# Substitutions in a minibinder against a Streptomyces class I SAM-dependent methyltransferase

The target is a class I SAM-dependent methyltransferase from Streptomyces.

Target sequence: MPSTSARTGWHRPDSRTLVDFGCGTGRDLEILAKRFECIGVDLQPGMVDYAHQARPELDIRTGDMRSARLGSRMDVVTCMGNSLAYVHDNEAISQVFATFAAHARPGALLVLCSPVTPITRTEPTTATVDTPTGPATVTIRHTWNLRTQINTMLRHWMLPSGDEARDEIRRRVLFPRELERYAEGAGFEVLDMLDGTGTGLIGPTAYTVARYIRR

Starting binder: MKKFKFEFEKGKDKKGKPRLIFTITVRDEETGSILERHIFTPSLKGSKLKFKSGNPLDLLKFVLLNSGFFSPEDIKKFFKAFKKFLKKIEK

Co-folded model of the target and the binder:
Amino acid sequence: MPSTSARTGWHRPDSRTLVDFGCGTGRDLEILAKRFECIGVDLQPGMVDYAHQARPELDIRTGDMRSARLGSRMDVVTCMGNSLAYVHDNEAISQVFATFAAHARPGALLVLCSPVTPITRTEPTTATVDTPTGPATVTIRHTWNLRTQINTMLRHWMLPSGDEARDEIRRRVLFPRELERYAEGAGFEVLDMLDGTGTGLIGPTAYTVARYIRR
Amino acid sequence: MKKFKFEFEKGKDKKGKPRLIFTITVRDEETGSILERHIFTPSLKGSKLKFKSGNPLDLLKFVLLNSGFFSPEDIKKFFKAFKKFLKKIEK
């Protein structure tokens, strides 16, 4: 009986609190809000405006993860969807980890999703993707700037009509040891780095779990 | 805060035929770093500024919604700017 399972689970709101930095429109946060008292933060006013319309029950605010201060410390701090990768400068990355620390209770968990190795192969890959206007060919290649550690995804979209789009999406890679140093510098201890495969850490993306151990 | 910059330009391809180029740049205002750039080139019929497809922005909308920074509200702003540009070049 669904009411029976729901009643035995109602004790879960032991006031476990969560903040999600880079929450976008709040799609993931909607799921998390079933288990946590949540605040979402996103830099982009358009994302926040959309989230308020689509998910009015969620507490989603405009803010910059480099500097936001919400005035409370949480049990869980998350930064998902490779949002951290859009912070390119070393100083700005340190500021982001300081923000995570400012919102973490002693013993809080930090969960990050970020690129930890670059994609350096030079051969383009091509696929067909269904779009509302018909099948598009997408060709993807990557570039890697070793000095800046920016991994740029270059996409070329082509429709049978001849309409085309080209884009680049530039992401900062933090190698595992670098990520640990930023986290440790802000008072976190890295507990694990996982990918979705269950076969160890292959990359390019990892979920990093860390615990706040000071302040 | 990030900043979207929309650029619309009328140019020519390597063969001298008219083409329209729509560029959207996402920039981190604090560092000046470019985070994303999107360049859309709709297909035109002949020398007139007539689109080959019925709605030339549908591919761009799909591409932007499948990136990392664009909400439906941001797409509305782009469509508004696009309509202004089309009225200007039809003169």

Every structure and outcome here reflects a computational prediction of the interface, not a lab measurement.

## Step 1: glutamate 30 to leucine, leucine 59 to lysine, phenylalanine 62 to methionine

Predicted affinity is far lower than for the starting binder, which remains the template, the design each step builds on. The variant cannot be placed reliably, so only the old contacts offer clues. Binder Leu59 and Phe62 cover a largely hydrophobic patch around target Trp157, where a lysine would probably be costly to bury. Binder Glu30 also makes a salt bridge to target Arg66 that leucine cannot.

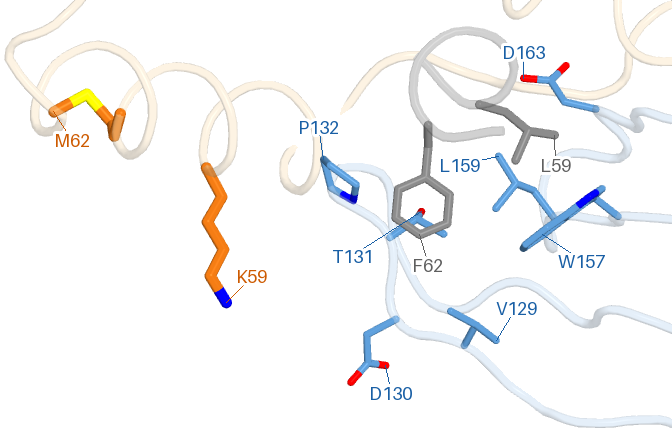
Leucine 59 to lysine and phenylalanine 62 to methionine on the earlier pose, with old side chains gray, new ones orange, and target residues including Trp157 and Leu159 blue. The close-ups each come from a single predicted structure, whose polar contacts are dashed; the text goes by what most predictions agree on, which may be fewer bonds.

## Step 2: isoleucine 34 to glutamate, leucine 59 to phenylalanine, phenylalanine 69 to leucine

This variant is predicted to engage the target more strongly, and it becomes the template. Binder Glu34 forms a salt bridge with target Arg170, despite the like charge of target Glu168 nearby. In the binder's first helix, Phe59 keeps leucine's contacts and also reaches target Ala165, while binder Leu69 still rests against target Tyr86. Charge pairing and fuller packing could both help, but neither is isolated.

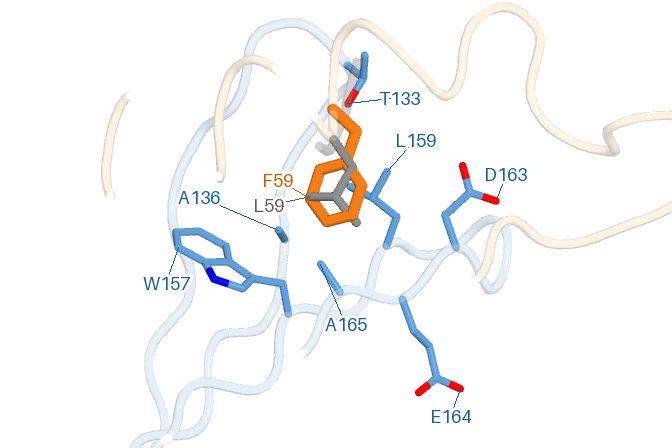
Leucine 59 to phenylalanine, with target Trp157, Leu159 and Ala165.

## Step 3: lysine 2 to histidine, phenylalanine 40 to asparagine, serine 43 to leucine

After these substitutions, expected affinity is much lower, and no dependable binding mode emerges. In the template, Phe40 lies against target Glu164 and Ala165, and Ser43 hydrogen-bonds to the backbone of target Ser161. Removing both the ring and the hydroxyl may loosen this end of the binder's third strand.

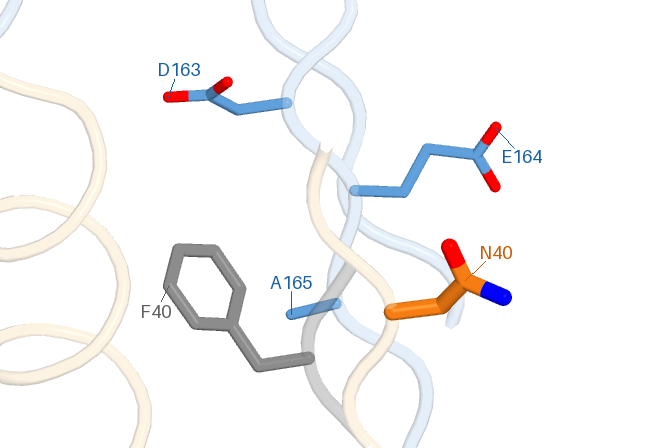
Phenylalanine 40 to asparagine on the earlier pose, with target Asp163, Glu164 and Ala165.

## Step 4: phenylalanine 4 to glutamine, glutamate 36 to leucine, arginine 37 to methionine

The computed binding verdict is strongly unfavorable. The binder shifts, and its third strand pairs with the target in a different register: the backbone of target Glu168 now bonds to binder Glu34 instead of residue 37. Binder Phe4 had only grazed the target, so any effect there may come through the binder's own fold.

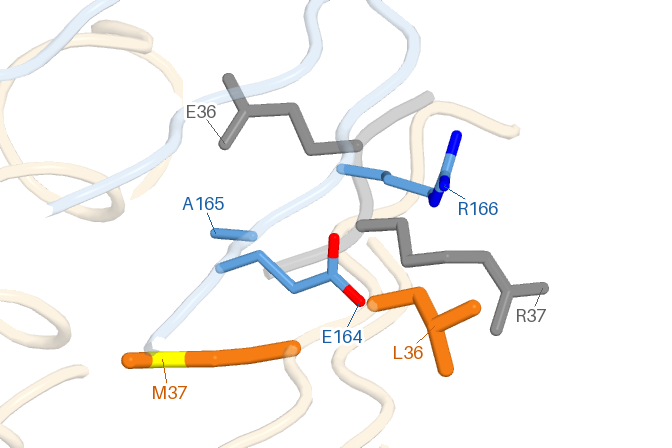
Glutamate 36 to leucine and arginine 37 to methionine near target Glu164, Ala165 and Arg166, with the old binder overlaid on the new pose.

## Step 5: aspartate 28 to glutamate, threonine 31 to lysine, phenylalanine 59 to lysine

Predicted binding moves sharply downward, with no trustworthy pose. Lysine at binder position 59 again accompanies a collapse, consistent with a patch that disfavors charge. The other substitutions may also disturb binder Asp28's salt bridge to target Arg66 and binder Thr31's contact with target Asp89.

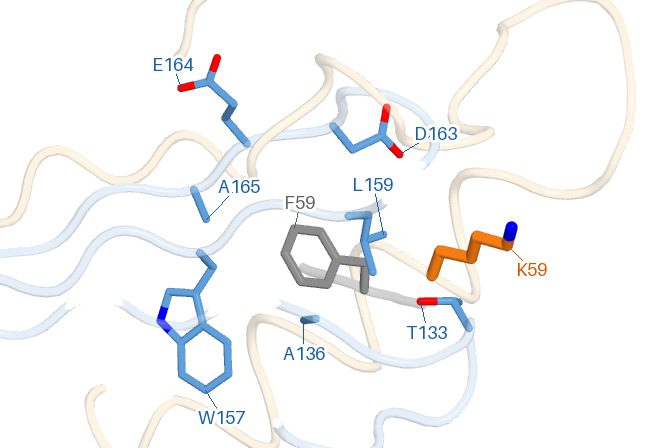
Phenylalanine 59 to lysine on the earlier pose, with target Trp157, Leu159 and Ala165.

## Step 6: lysine 2 to leucine

Modelled affinity is higher than the template's, and the substitution is carried forward. In the binder's first strand, both side chains sit against target Leu43 and Gln44. Leucine probably suits this spot because it offers nonpolar surface without a charge to accommodate.

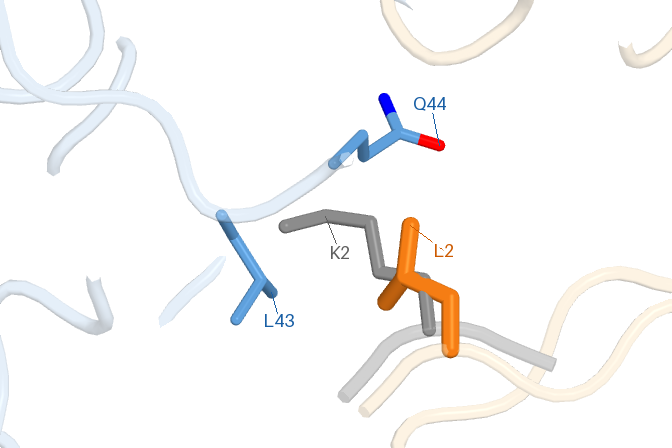
Lysine 2 to leucine, with target Leu43 and Gln44.

## Step 7: phenylalanine 4 to serine, glutamate 36 to valine, serine 43 to lysine

This variant is predicted to engage the target far less strongly than the template. Binder Val36 keeps target Ile169 but loses target Tyr86. Binder Lys43 gives up serine's hydrogen bonds to target Ser161 and Asp163, and the backbone bond from binder Thr41 to target Glu164 disappears, suggesting that the strand pairing frays.

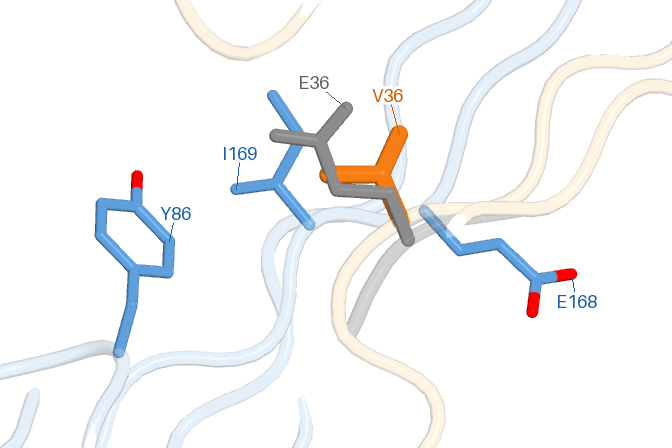
Glutamate 36 to valine, with target Tyr86, Glu168 and Ile169.

## Step 8: serine 33 to glutamine, asparagine 55 to histidine, phenylalanine 62 to serine

With these substitutions, computed affinity is much lower. The binder moves, and none of the new residues holds a stable target contact. The likeliest cost is binder Phe62, whose ring spanned target Val129, Thr131, Pro132 and Trp157, a surface serine is too small to cover.

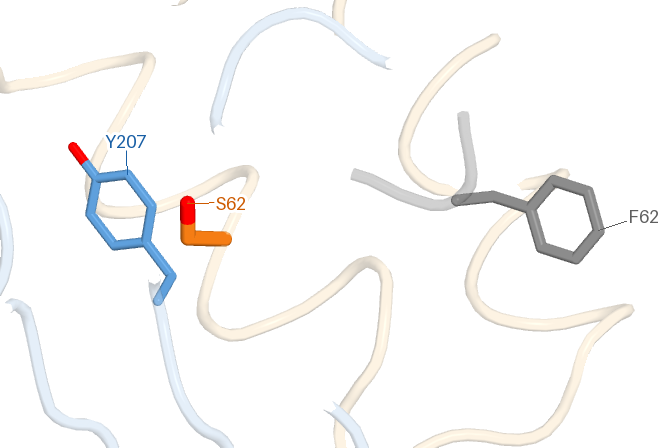
Phenylalanine 62 to serine and target Tyr207, with the old binder overlaid on the new pose.

## Step 9: glutamate 29 to alanine, glutamate 36 to glutamine, proline 56 to alanine

The predicted binding verdict is favorable, and all three substitutions join the template. Binder Gln36 keeps target Ile169 but loses the hydrogen bond to target Tyr86, and the new alanines make little or no contact. Elsewhere, binder Asn55 settles against target Thr133, and binder Asn66 bonds to target Arg155 through its side chain instead of its backbone. These contacts do not clearly explain the gain, though shedding negative charge may suit the acidic target strand.

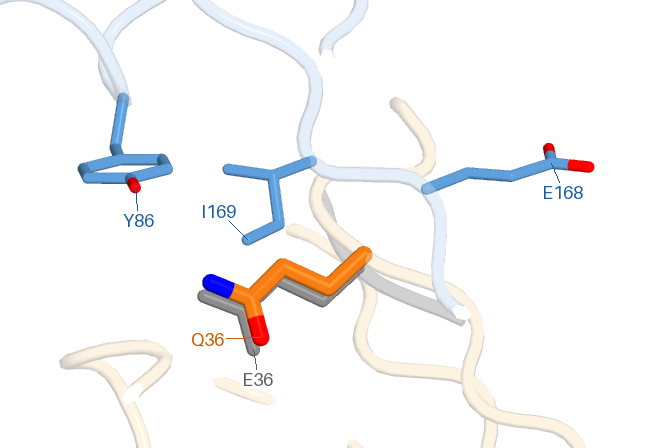
Glutamate 36 to glutamine, with target Tyr86, Glu168 and Ile169.

## Step 10: proline 42 to leucine, serine 43 to proline, serine 53 to asparagine

The direction for predicted binding is downward. Binder Leu42 gains packing against target Asp163, but binder Pro43 has neither a hydroxyl nor a backbone NH, and the hydrogen bonds to target Ser161 and Asp163 vanish. Binder Asn53 makes no lasting contact.

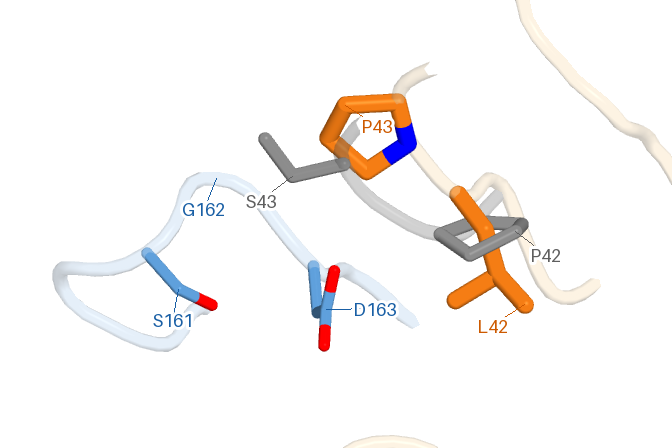
Proline 42 to leucine and serine 43 to proline, with target Ser161, Gly162 and Asp163.

## Step 11: lysine 10 to leucine, proline 42 to leucine, serine 43 to proline

Expected affinity is lower than the template's. Binder position 10 has no consistent target contact with either side chain, and the same loop hydrogen bonds are lost. That points toward the two substitutions shared with step 10, without separating them.

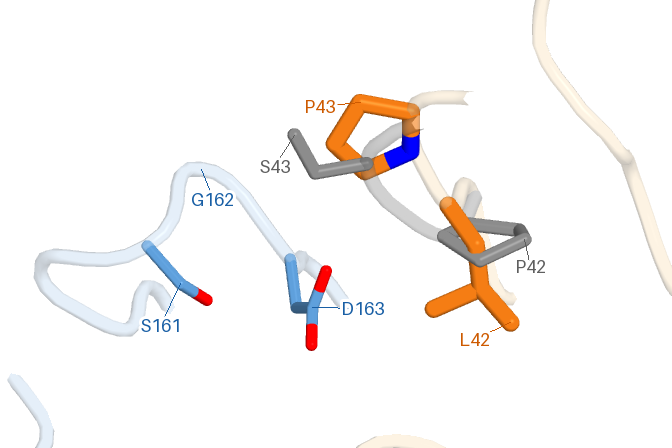
Proline 42 to leucine and serine 43 to proline in this variant, beside target Ser161 through Asp163.

## Step 12: aspartate 58 to glutamate

This variant is modelled to engage the target about as strongly as the template, which stays unchanged. The longer side chain in the binder's first helix turns a glancing contact with target Thr133 into packing, but that apparently adds little.

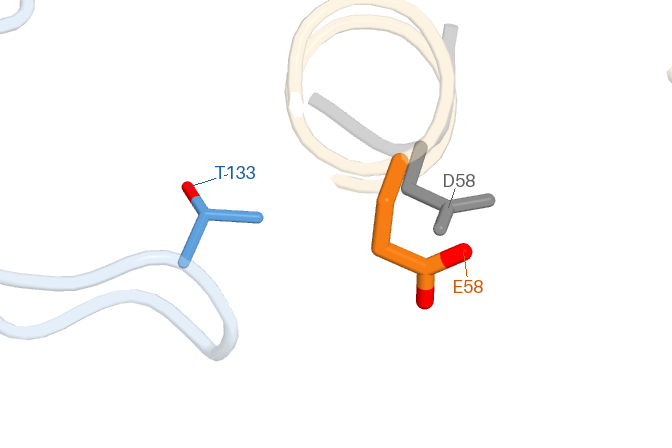
Aspartate 58 to glutamate, with target Thr133.

## Step 13: glutamate 34 to tryptophan, glutamine 36 to tryptophan, alanine 56 to isoleucine

After these substitutions, predicted affinity is far lower. Each larger side chain finds packing, against target Glu168, Tyr86 and Asp163 respectively. However, the salt bridge to target Arg170 is gone, and binder Leu35 loses target Tyr86. The added bulk seems a poor trade for those interactions.

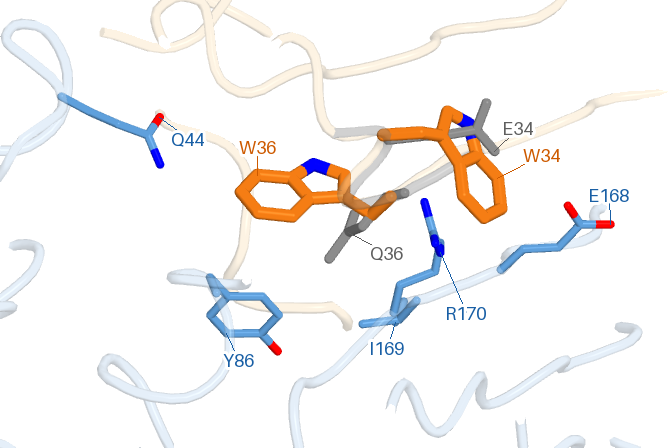
Glutamate 34 to tryptophan and glutamine 36 to tryptophan, with target Tyr86, Glu168, Ile169 and Arg170.

## Step 14: aspartate 58 to leucine, valine 63 to tyrosine, glutamate 73 to tyrosine

Here the computed binding verdict is unfavorable. Binder Leu58 meets target Pro132 and Thr133, while binder Tyr73 finds no stable partner. Binder Tyr63 gains a hydrogen bond to target Asp167 as binder His38 loses its own, so the larger ring may simply displace an existing interaction.

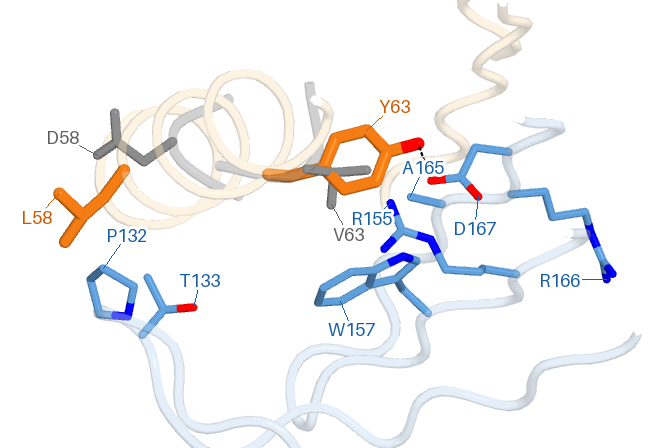
Valine 63 to tyrosine and aspartate 58 to leucine, with target Pro132, Thr133, Trp157 and Asp167.

## Step 15: glutamate 34 to arginine, leucine 35 to glycine, phenylalanine 40 to tyrosine

Modelled binding heads steeply downward. Binder Arg34 loses contact with target Arg170, plausibly through repulsion. Binder Gly35 has no side chain to lay against target Tyr86 and His88, and may make the strand more flexible. Binder Tyr40 keeps target Ala165 but loses target Glu164.

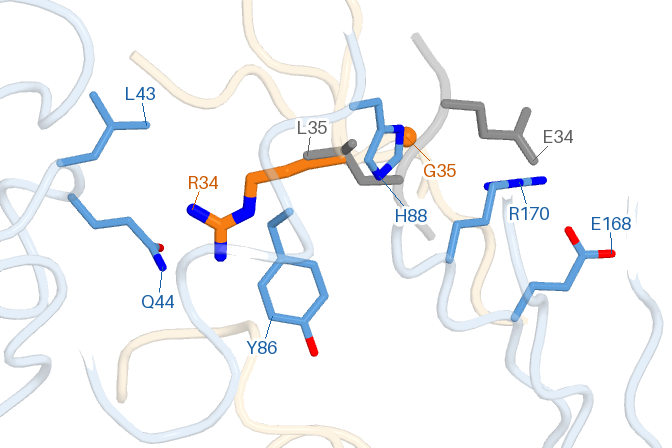
Leucine 35 to glycine and glutamate 34 to arginine, with target Tyr86, His88 and Arg170.

## Step 16: proline 42 to leucine

Predicted affinity is lower than the template's. Leucine adds contact with target Asp163, but binder Ser43 trades its hydrogen bond to target Ser161 for one to Asp163, and binder Phe40 loses target Glu164. Proline probably helps by shaping the loop, and its loss alone could account for steps 10 and 11.

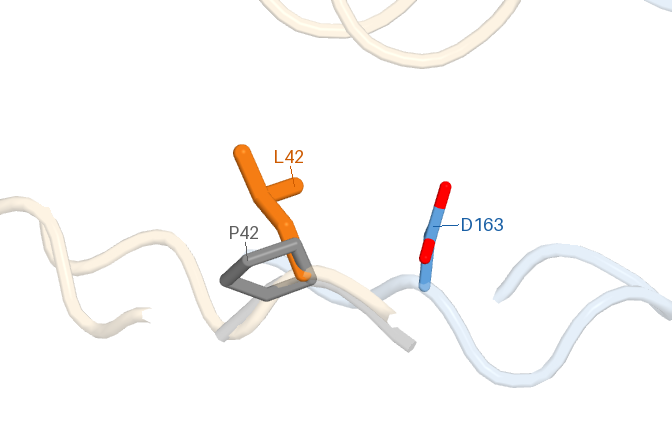
Proline 42 to leucine, with target Asp163.

## Step 17: glutamate 34 to tryptophan, asparagine 66 to serine, leucine 69 to glutamate

This variant is expected to engage the target much less strongly. Binder Trp34 again forfeits the salt bridge to target Arg170. Binder Ser66 still bonds to target Arg155 but no longer reaches target Trp157. Binder Glu69 keeps leucine's contacts, though placing a charge against target Tyr86 may carry a cost.

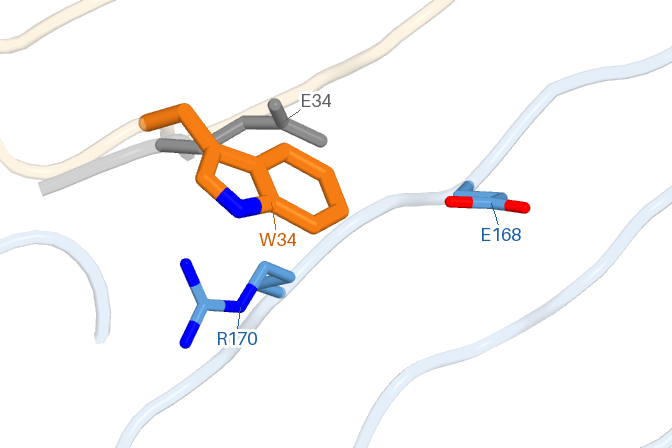
Glutamate 34 to tryptophan, with target Glu168 and Arg170.

## Step 18: serine 53 to asparagine

After this substitution, computed affinity is about the same, and the template is retained. In its binder loop, Asn53 gains packing against target Ser161 and a hydrogen bond to target Asp163. Such polar contacts may do little more than replace interactions with water.

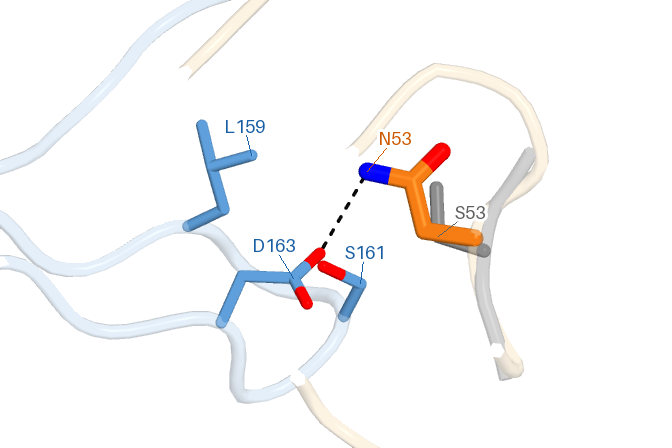
Serine 53 to asparagine, with target Leu159, Ser161 and Asp163.

## The resulting design

The best design is the template from step 9, which combines the substitutions of steps 2, 6 and 9 and is predicted to bind far better than the start.

Final binder: MLKFKFEFEKGKDKKGKPRLIFTITVRDAETGSELQRHIFTPSLKGSKLKFKSGNALDFLKFVLLNSGLFSPEDIKKFFKAFKKFLKKIEK

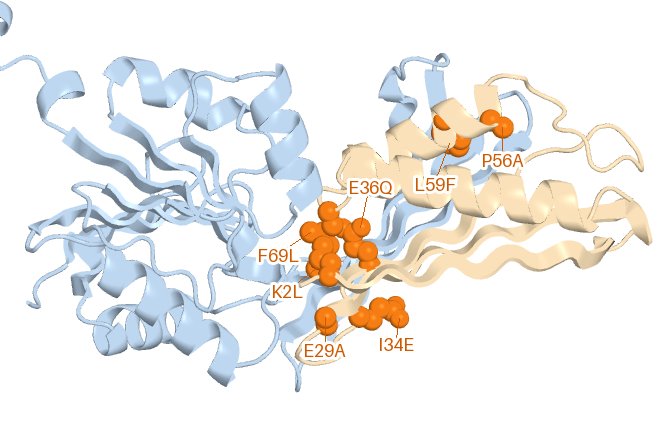
The final complex, with the target pale blue, the binder pale orange, and side chains that differ from the start as orange spheres.

## What this target wants from a binder

The predictions favor a binder strand whose residues 35, 37, 39 and 41 pair backbone to backbone with target Arg170, Glu168, Arg166 and Glu164. At one end, they favor an acidic residue at binder position 34 facing target Arg170, and leucine at 35 against target Tyr86 and His88. At the other, they favor binder Phe40, followed by a rigid Pro42 and a small, hydrogen-bonding Ser43.

Around target Trp157, the preferred binder helix is hydrophobic, with phenylalanines at 59 and 62 and a compact valine at 63. At binder position 2, leucine is favored over lysine beside target Leu43. Only the preferences at binder positions 2 and 42 rest on single substitutions, and the rest are inferred from combinations.

The predictions argue against lysine at binder position 59, a small polar residue at 62, loss of the acid at 34, and disturbance of the loop at 42 and 43. They also give no reason to add bulk just to gain contacts, especially where it costs interactions the binder already has.